Designing a minibinder against a Curtobacterium DUF6841 protein

The target is a DUF6841 domain-containing protein from Curtobacterium.

Target sequence: MHDISHTTRPTAELTEWFFDDYLPAWTGAALRDDPAFIGAYWASPLWVGDDHGAATLMPDDNAVRQWAAGTFARLRDSGYARTEVLDRRVVAHTTNGGTVEVLWSRVRHDGTEIERLAVHFTVMRTQAGIRAVAIQALGTDASTL

Starting binder: MSERSRRDRERWRRKLLRKLGRLRAELRRLEEQGAGDPDIARRIKEVQEKIFATIMQLPFSLF

In silico complex, binder last:
């Protein structure tokens, strides 16, 4: 049966990549303290940004991996157990890329919230596969995007 | 944001600043030993990369 939306197939691919592949892999790697996984999902160079100062360029795989390692260490120190997705918006801009917006809560083993983030991923199919190429995050108390 | 989460972030930021201080001290020691030695030069690069990564985590503690 045809979907009314002409972008349903590329959007479904991005959604599956992000929520069925990337996010479970990220969670597992964080719990195992295995930042080397990140190169299968994040490109280098990679632009990252939030509400602090100017955006930062991660110039190569080593920089991306070390930044992931720092994030994992911080979350482990806070008792990180899992990420709960509260809302999502996925838009394929071409057959080869799009945007994933996600509102998620990082939660401790005791069920309390560490932090809540609204995150914007620019995602593209590269010669190495589908990768995030720019990521922006905002701390928030919101319940929806 | 919970009071616990704010304290966790502050504690983590202090850890990062201490780590940065240690890395800068190590870099000074290695530079005094001389970058002309290939082993020392490799260690200098590794410490510089760790300094970069540590600095990058300071503004993005939410990330």
């Amino acid at each position: 049966m045809h979907d009314i939306s002409h972008t349903t197939r590329p959007t479904a691919e991005l959604t599956e990549w992000f929520f069925d592949d990337y996010l479970p892999a990220w969670t597992g790697a964080a719990l195992r303290d295995d930042p080397a996984f990140i190169g299968a999902y994040w490109a280098s160079p990679l632009w990252v940004g939030d509400d602090h100062g100017a955006a930062t360029l991660m110039p190569d795989d080593n920089a991306v991996r070390q930044w992931a390692a720092g994030t994992f260490a911080r979350l482990r120190d806070s008792g990180y157990a899992r990420t709960e997705v509260l809302d999502r918006r996925v838009v394929a801009h071409t057959t080869n890329g799009g945007t994933v917006e996600v509102l998620w809560s990082r939660v401790r083993h005791d069920g309390t919230e560490i932090e809540r983030l609204a995150v914007h991923f620019t995602v593209m199919r590269t010669q190495a596969g589908i990768r995030a190429v720019a990521i922006q995050a905002l701390g928030t108390d919101a319940s929806t995007l | 944001m919970s009071e616990r989460s704010r304290r966790d972030r502050e504690r983590w930021r202090r850890k990062l600043l201490r780590k940065l201080g240690r890395l800068r001290a190590e870099l000074r020691r290695l530079e005094e030993q001389g970058a002309g030695d290939p082993d020392i030069a490799r260690r200098i690069k590794e410490v510089q990369e760790k300094i970069f990564a540590t600095i990058m985590q300071l503004p993005f503690s939410l990330f």

Every structure and binding effect here is a computed prediction, not an experimental finding.

Mutant 1. Could S5Y, W12E and F60N cost the starting binder, our first template, some of its grip on the target? Result: Yes, the predicted grip loosens greatly. In the template, S5 hydrogen-bonds to the backbone of target E113 and I114, W12 lies against target A73, R74 and D77, and F60 covers a target patch around V48 and W67. The mutant cannot be placed reliably, so its contacts are unknown, but trading aromatic rings for polar groups plausibly removes useful packing.

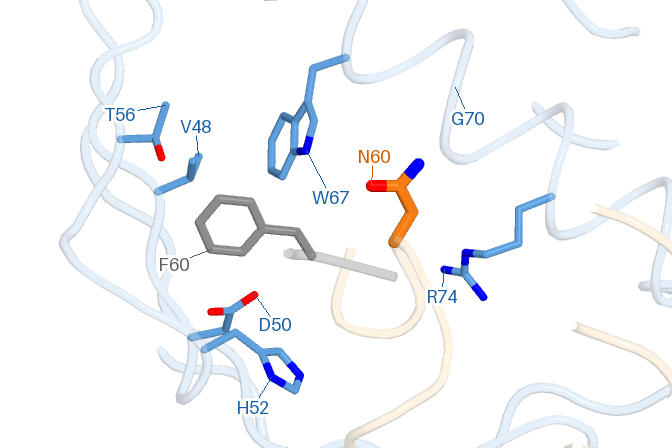
F60N, with the old side chain gray, the new one orange, and target residues including V48, D50 and W67 blue. The close-ups each come from a single predicted structure, whose polar contacts are dashed; some don't hold up in repeat predictions, and the text doesn't count them.

Mutant 2. Do R9M, A53L and F63R make the binder bind better? Result: No, it is predicted to bind worse. The template pairs R9 with target E115, rests A53 on target Q66, and sets F63 among target V48, W67, I135 and A137. No dependable pose emerges for the mutant, though methionine cannot keep the salt bridge and arginine seems poorly suited to that greasy pocket.

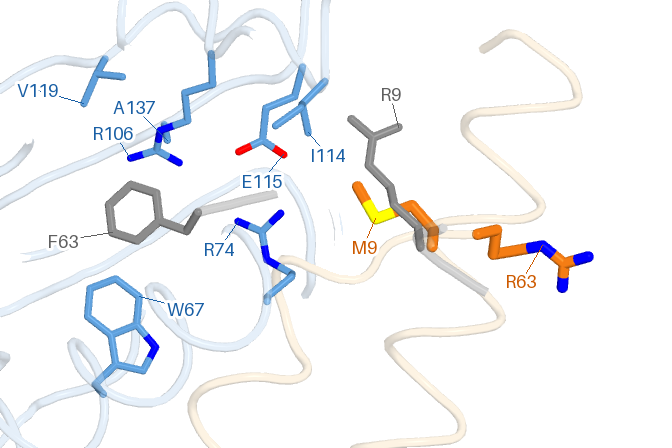
F63R and R9M laid onto the template's pose, with target W67, E115 and A137.

Mutant 3. Would M1Q, F60Y and F63Y disrupt binding? Result: Yes, modelled binding weakens. Binder M1 only grazes target D141, whereas both phenylalanines in the binder's tail press against target V48 and W67. Burying tyrosine hydroxyls there may be costly, but the mutant's placement is too uncertain to confirm it.

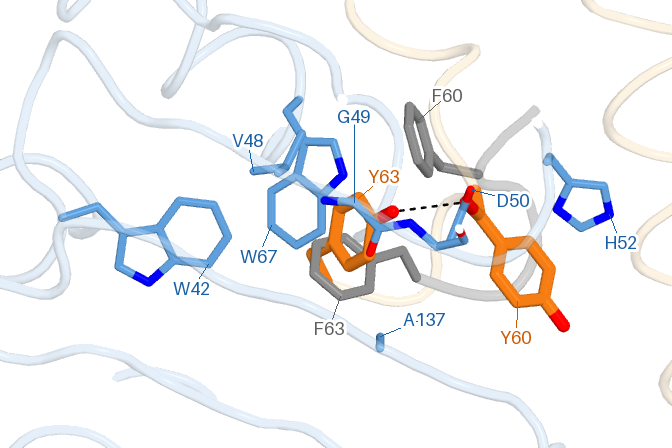
F63Y and F60Y, with target V48, W67 and A137.

Mutant 4. Are F60M, S61P and L62Y a gain-of-affinity combination? Result: Yes, predicted affinity improves, and this becomes the template. Where L62 meets only target L117, Y62 also reaches target D50, H52, A137 and G139, and its backbone bonds to target R106. P61 keeps the backbone bond to target R74 and adds packing on target W67, while M60 leaves the old phenylalanine patch for R74. The broader ring and a stiffer tail may both help.

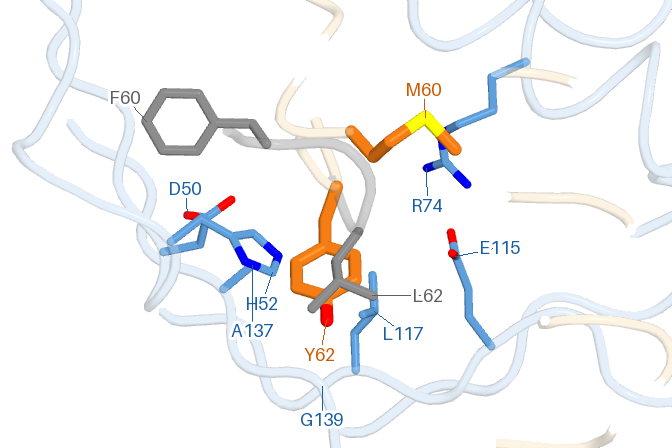
L62Y and F60M, with target H52, R74 and L117.

Mutant 5. What is the net effect of K50Q, Q57N and P59K, all in the binder's second helix? Result: A net gain in predicted binding, and all three carry forward. Q50 now brushes target Q66, N57 sits on target G70 as the glutamine does, and K59 skims target D50 and H52. These small differences explain little. The gain may arise nearby, where binder E49 now hydrogen-bonds to target N62 and binder F52 settles onto target M58 and P59.

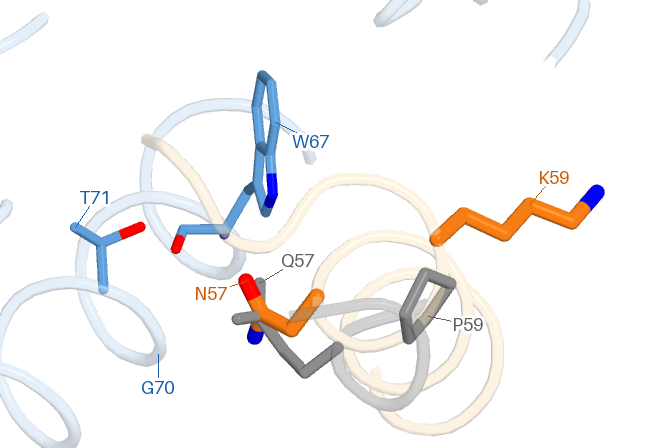
Q57N and P59K, with target W67, G70 and T71.

Mutant 6. Could R4M, F52L and F63Y loosen the binder's grip? Result: Yes, the computed grip is far weaker. M4 gives up the salt bridge to target D110, and L52 loses the packing on target M58, P59 and A63. Y63 stays beside target A137 but leaves target W67 and I135, again suggesting that this pocket dislikes a hydroxyl. With losses at every changed site, no single change can take the blame.

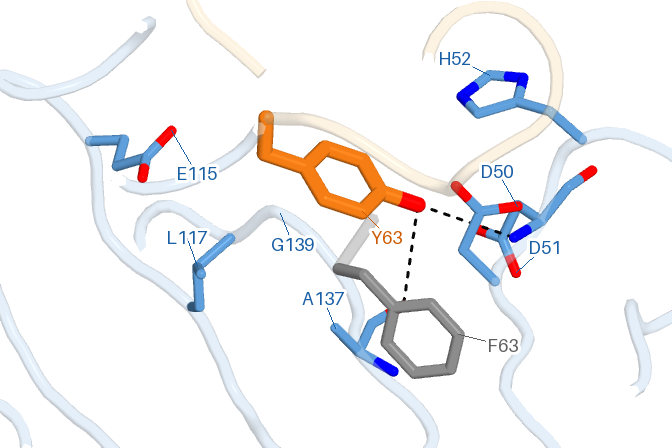
F63Y, with the old binder laid onto the new pose, near target H52, L117 and A137.

Mutant 7. Do M56E, N57G and F63A improve binding? Result: No, predicted binding stays about the same, and the template stands. E56 retains methionine's packing on target T56, M58 and W67 and adds a hydrogen bond to T56, while G57 loses its hold on target G70. Binder A63 no longer reaches target I135 or A137, but keeps the contact with W67 and the backbone bond to target T71. Either the ring is partly dispensable or the other changes compensate.

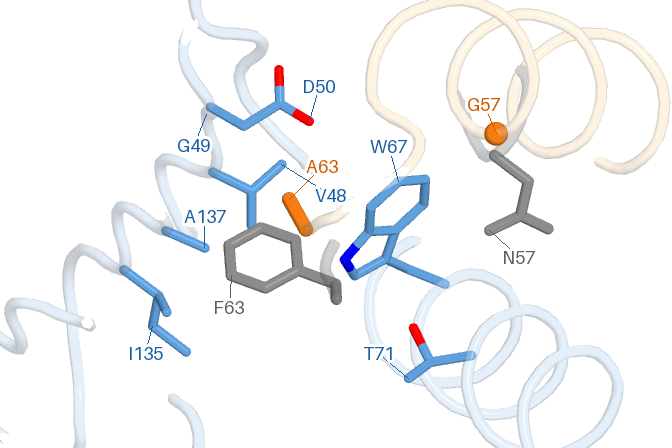
F63A and N57G, with target W67, T71, I135 and A137.

Mutant 8. Would R4Y, M60F and Y62Q disrupt binding? Result: Yes, binding is expected to suffer. Y4 cannot keep arginine's salt bridge to target D110. Q62 holds on to target R106 and L117 but lacks tyrosine's reach to target H52 and G139. F60 covers much the same surface that M60 occupies in the current template, target V48, G49, D50 and W67, so the other two changes are the likelier causes.

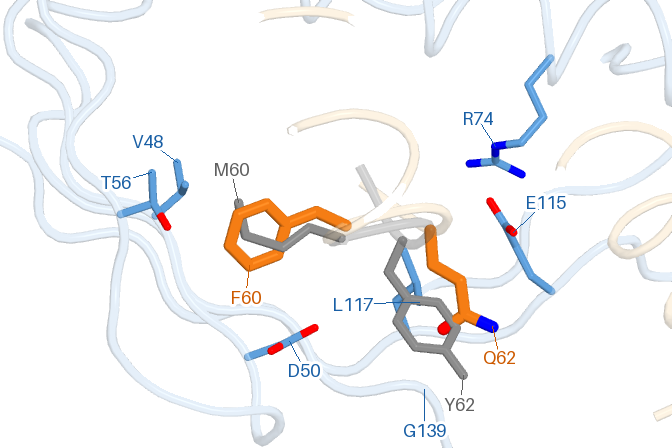
M60F and Y62Q, with target V48, D50, L117 and G139.

Mutant 9. Do E49A, I55K and M56A add up to a gain in affinity? Result: Yes, computed affinity improves, making this the new template. A49 drops the hydrogen bond to target N62, binder position 55 stays clear of the target, and A56 leaves target T56 and M58, keeping only W67. Smaller side chains may let the binder seat better: its N57 gains a bond to the backbone of target W67, its Y62 backbone bonds to target R74, and its F63 reaches target G49.

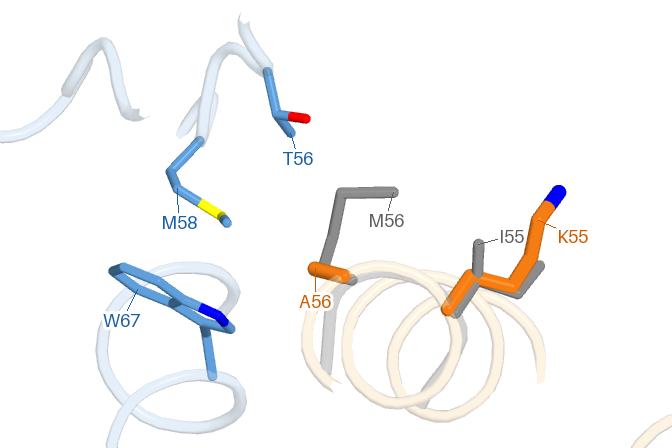
M56A and I55K, with target T56, M58 and W67.

Mutant 10. What is the net effect of R9L, W12N and K19R in the binder's first helix? Result: Essentially none is predicted, so the template stays. L9 trades the salt bridge to target E115 for packing on target R74. N12 also touches R74 but loses tryptophan's contacts with target A73 and D77, and binder position 19 remains uninvolved. Removing a positive charge from beside target R74 may offset the losses.

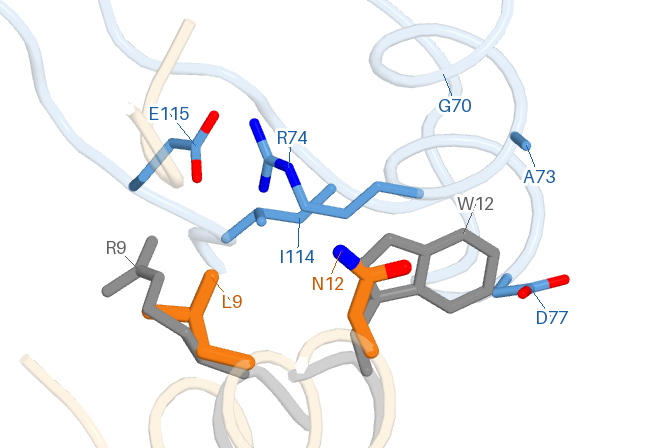
W12N and R9L, with target R74, D77 and E115.

Mutant 11. Could P61I, Y62E and F63Y cost the binder some grip? Result: Yes, the modelled grip loosens. The template's last three residues make backbone hydrogen bonds to target T71, R74 and R106, and these all disappear. I61 merely leans on R74, E62 moves from target L117 and G139 to target H52, and Y63 leaves the pocket at target W67. A new salt bridge from binder K59 to target D50 apparently cannot make up for the displaced tail.

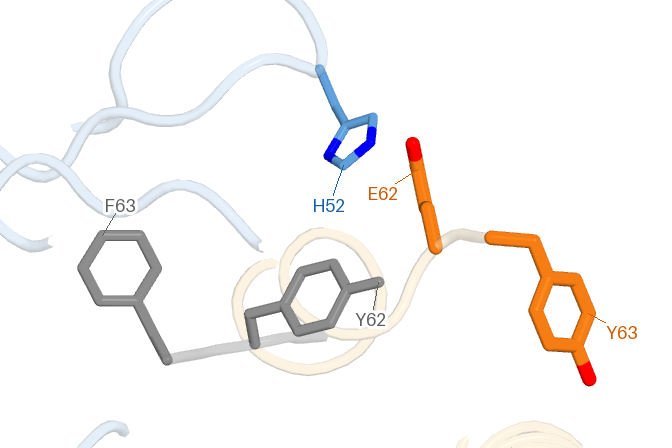
F63Y and Y62E, with the old binder laid onto the new pose, near target H52.

Mutant 12. Do A49G, A53K and P61D make for better binding? Result: No, predicted binding is much worse. G49 loses alanine's light touch on target N62 and Q66, and K53 only grazes Q66, where A53 fits closely. D61 moves its backbone bond from target R74 to target D50. Binder F52 also lifts off target M58, P59 and A63, which suggests that a flexible glycine or a bulky lysine unseats the second helix.

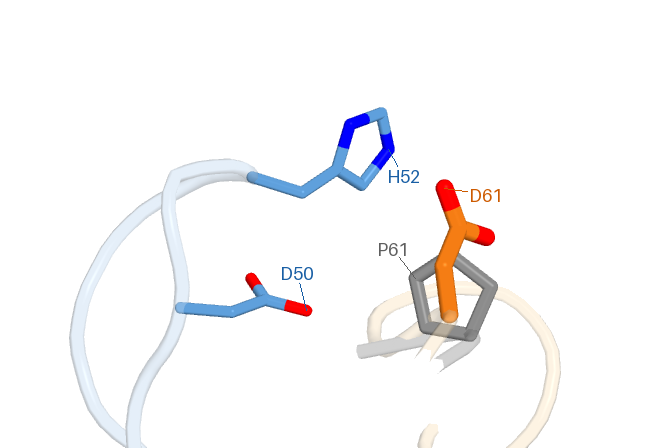
P61D, with target D50 and H52.

Mutant 13. Would S5H, Q50H and K59Y disrupt binding? Result: Yes, severely, according to the prediction. H50 gains a hydrogen bond to target Q66, but H5 loses serine's bonds to target R108 and the backbone of target E113 and I114. Y59 likewise loses the bonds that the template's K59 makes to target T56 and the target A54 backbone. The rings at 5 and 59 probably cannot reproduce that polar geometry.

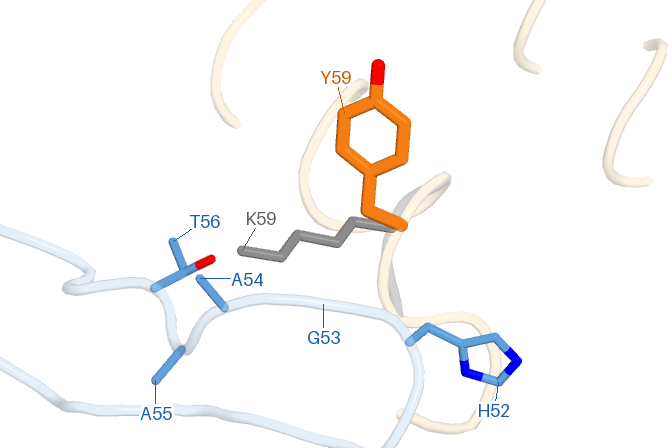
K59Y, with target H52, A54 and T56.

Mutant 14. Are A49S, A56M and F63L gain-of-affinity changes? Result: No, together they reduce predicted affinity. S49 adds hydrogen bonds to target N62 and Q66, and M56 regains target T56 and M58. L63 stays in the pocket but loses target G49 and Q136, and the backbone at binder positions 62 and 63 lets go of target R74. Extra contact along the helix may come at the expense of the tail's fit.

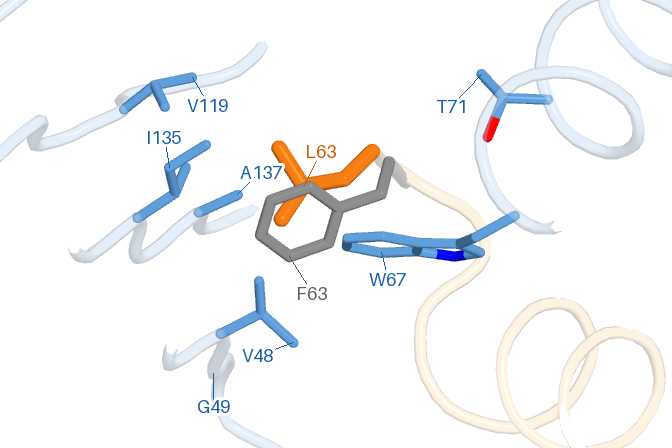
F63L, with target G49, W67, I135 and A137.

Mutant 15. What is the net effect of Q50G, A56V and P61L? Result: A large net loss in modelled binding. The G50 backbone bonds to target Q66, and V56 adds target M58 to alanine's contact with W67. However, L61 loses proline's packing on target H52 and its backbone bond to target R74, and binder F63 loses its bond to R74 too. A plausible reading is that proline holds the tail in shape, though the helix changes may contribute.

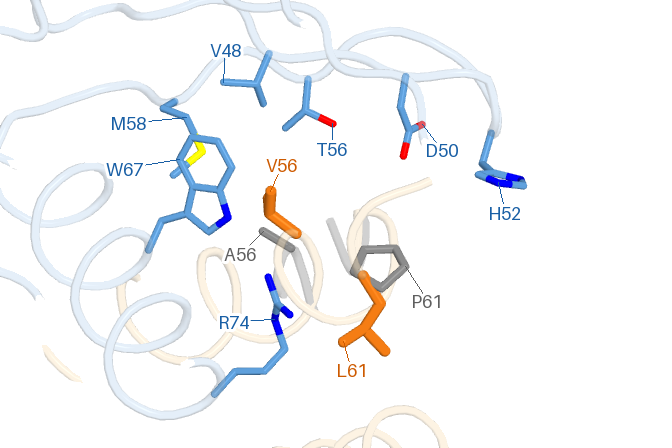
A56V and P61L, with target H52, M58, W67 and R74.

Mutant 16. Could S5D, K59R and M60F weaken the grip? Result: Yes, the predicted grip loosens sharply. R59 exchanges a bond to target T56 for a salt bridge to target D50, and F60 keeps methionine's partners while adding T56. D5 pairs with target R108 but loses serine's bonds to the backbone of target E113 and I114. A negative charge so near the acidic E113 may also be unwelcome.

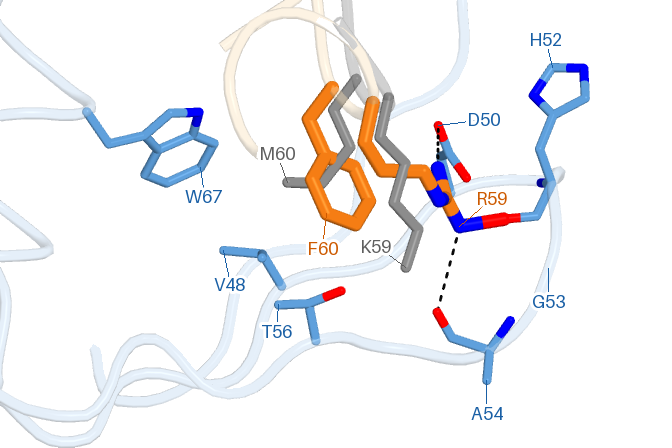
M60F and K59R, with target D50, H52, T56 and W67.

Mutant 17. Do K59R and M60F improve binding when paired with D8E instead? Result: No, predicted binding stays about the same, and the template is kept. Binder R59 and F60 behave much as in mutant 16, while E8 preserves the salt bridge to target R108 and adds a hydrogen bond to target S78. The comparison points to S5D as the main cause of the previous loss, unless D8E provides substantial compensation here.

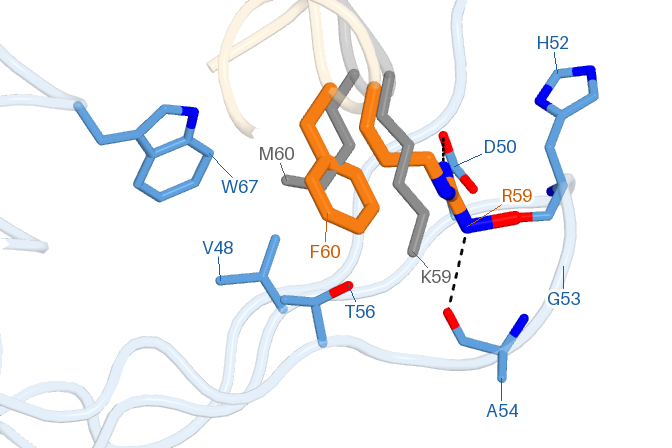
M60F and K59R, with target V48, D50, A54 and W67.

The best design is mutant 9, which is predicted to bind far better than the start and has a confidently modelled interface. It carries F60M, S61P and L62Y from mutant 4, K50Q, Q57N and P59K from mutant 5, and its own E49A, I55K and M56A.

Final binder: MSERSRRDRERWRRKLLRKLGRLRAELRRLEEQGAGDPDIARRIKEVQAQIFATKANLKMPYF

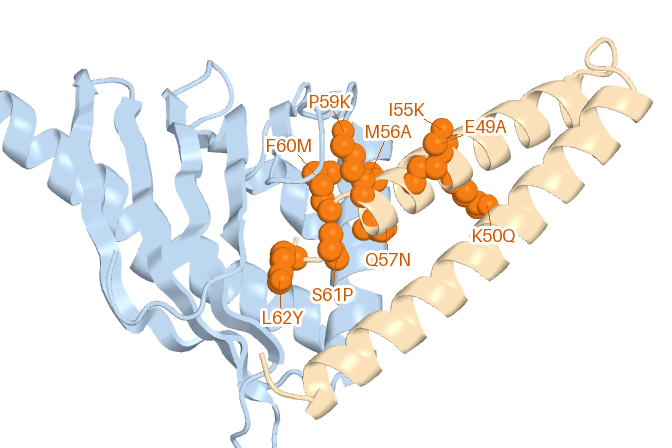
The final complex, with the target pale blue, the binder pale orange, and side chains that differ from the start as orange spheres.

So what does this target want? Because the changes come in groups, the preferences at each position are inferences. The predictions favor a well-shaped binder tail whose backbone bonds to target T71, R74 and R106. That means methionine or possibly phenylalanine at 60 against target V48 and W67, proline at 61, tyrosine at 62 over target L117 and G139, and phenylalanine at 63 among target W67, I135 and A137. Alanine at 63 is tolerated in one combination.

On the binder's second helix, they favor F52 against target M58 and P59, small alanines at 49, 53 and 56, and hydrogen-bond donors at 57 and 59. On its first helix, they favor a small serine at 5 against the target backbone, with R4 pairing with target D110 and an acidic residue at 8 pairing with target R108. Binder R9 and W12 look more negotiable.

The changes to avoid in the binder are bulky or acidic residues at 5, tyrosine or arginine at 63, and replacing P61 or Y62. Every mutant with one of these is predicted to bind worse, even when it gains contacts elsewhere.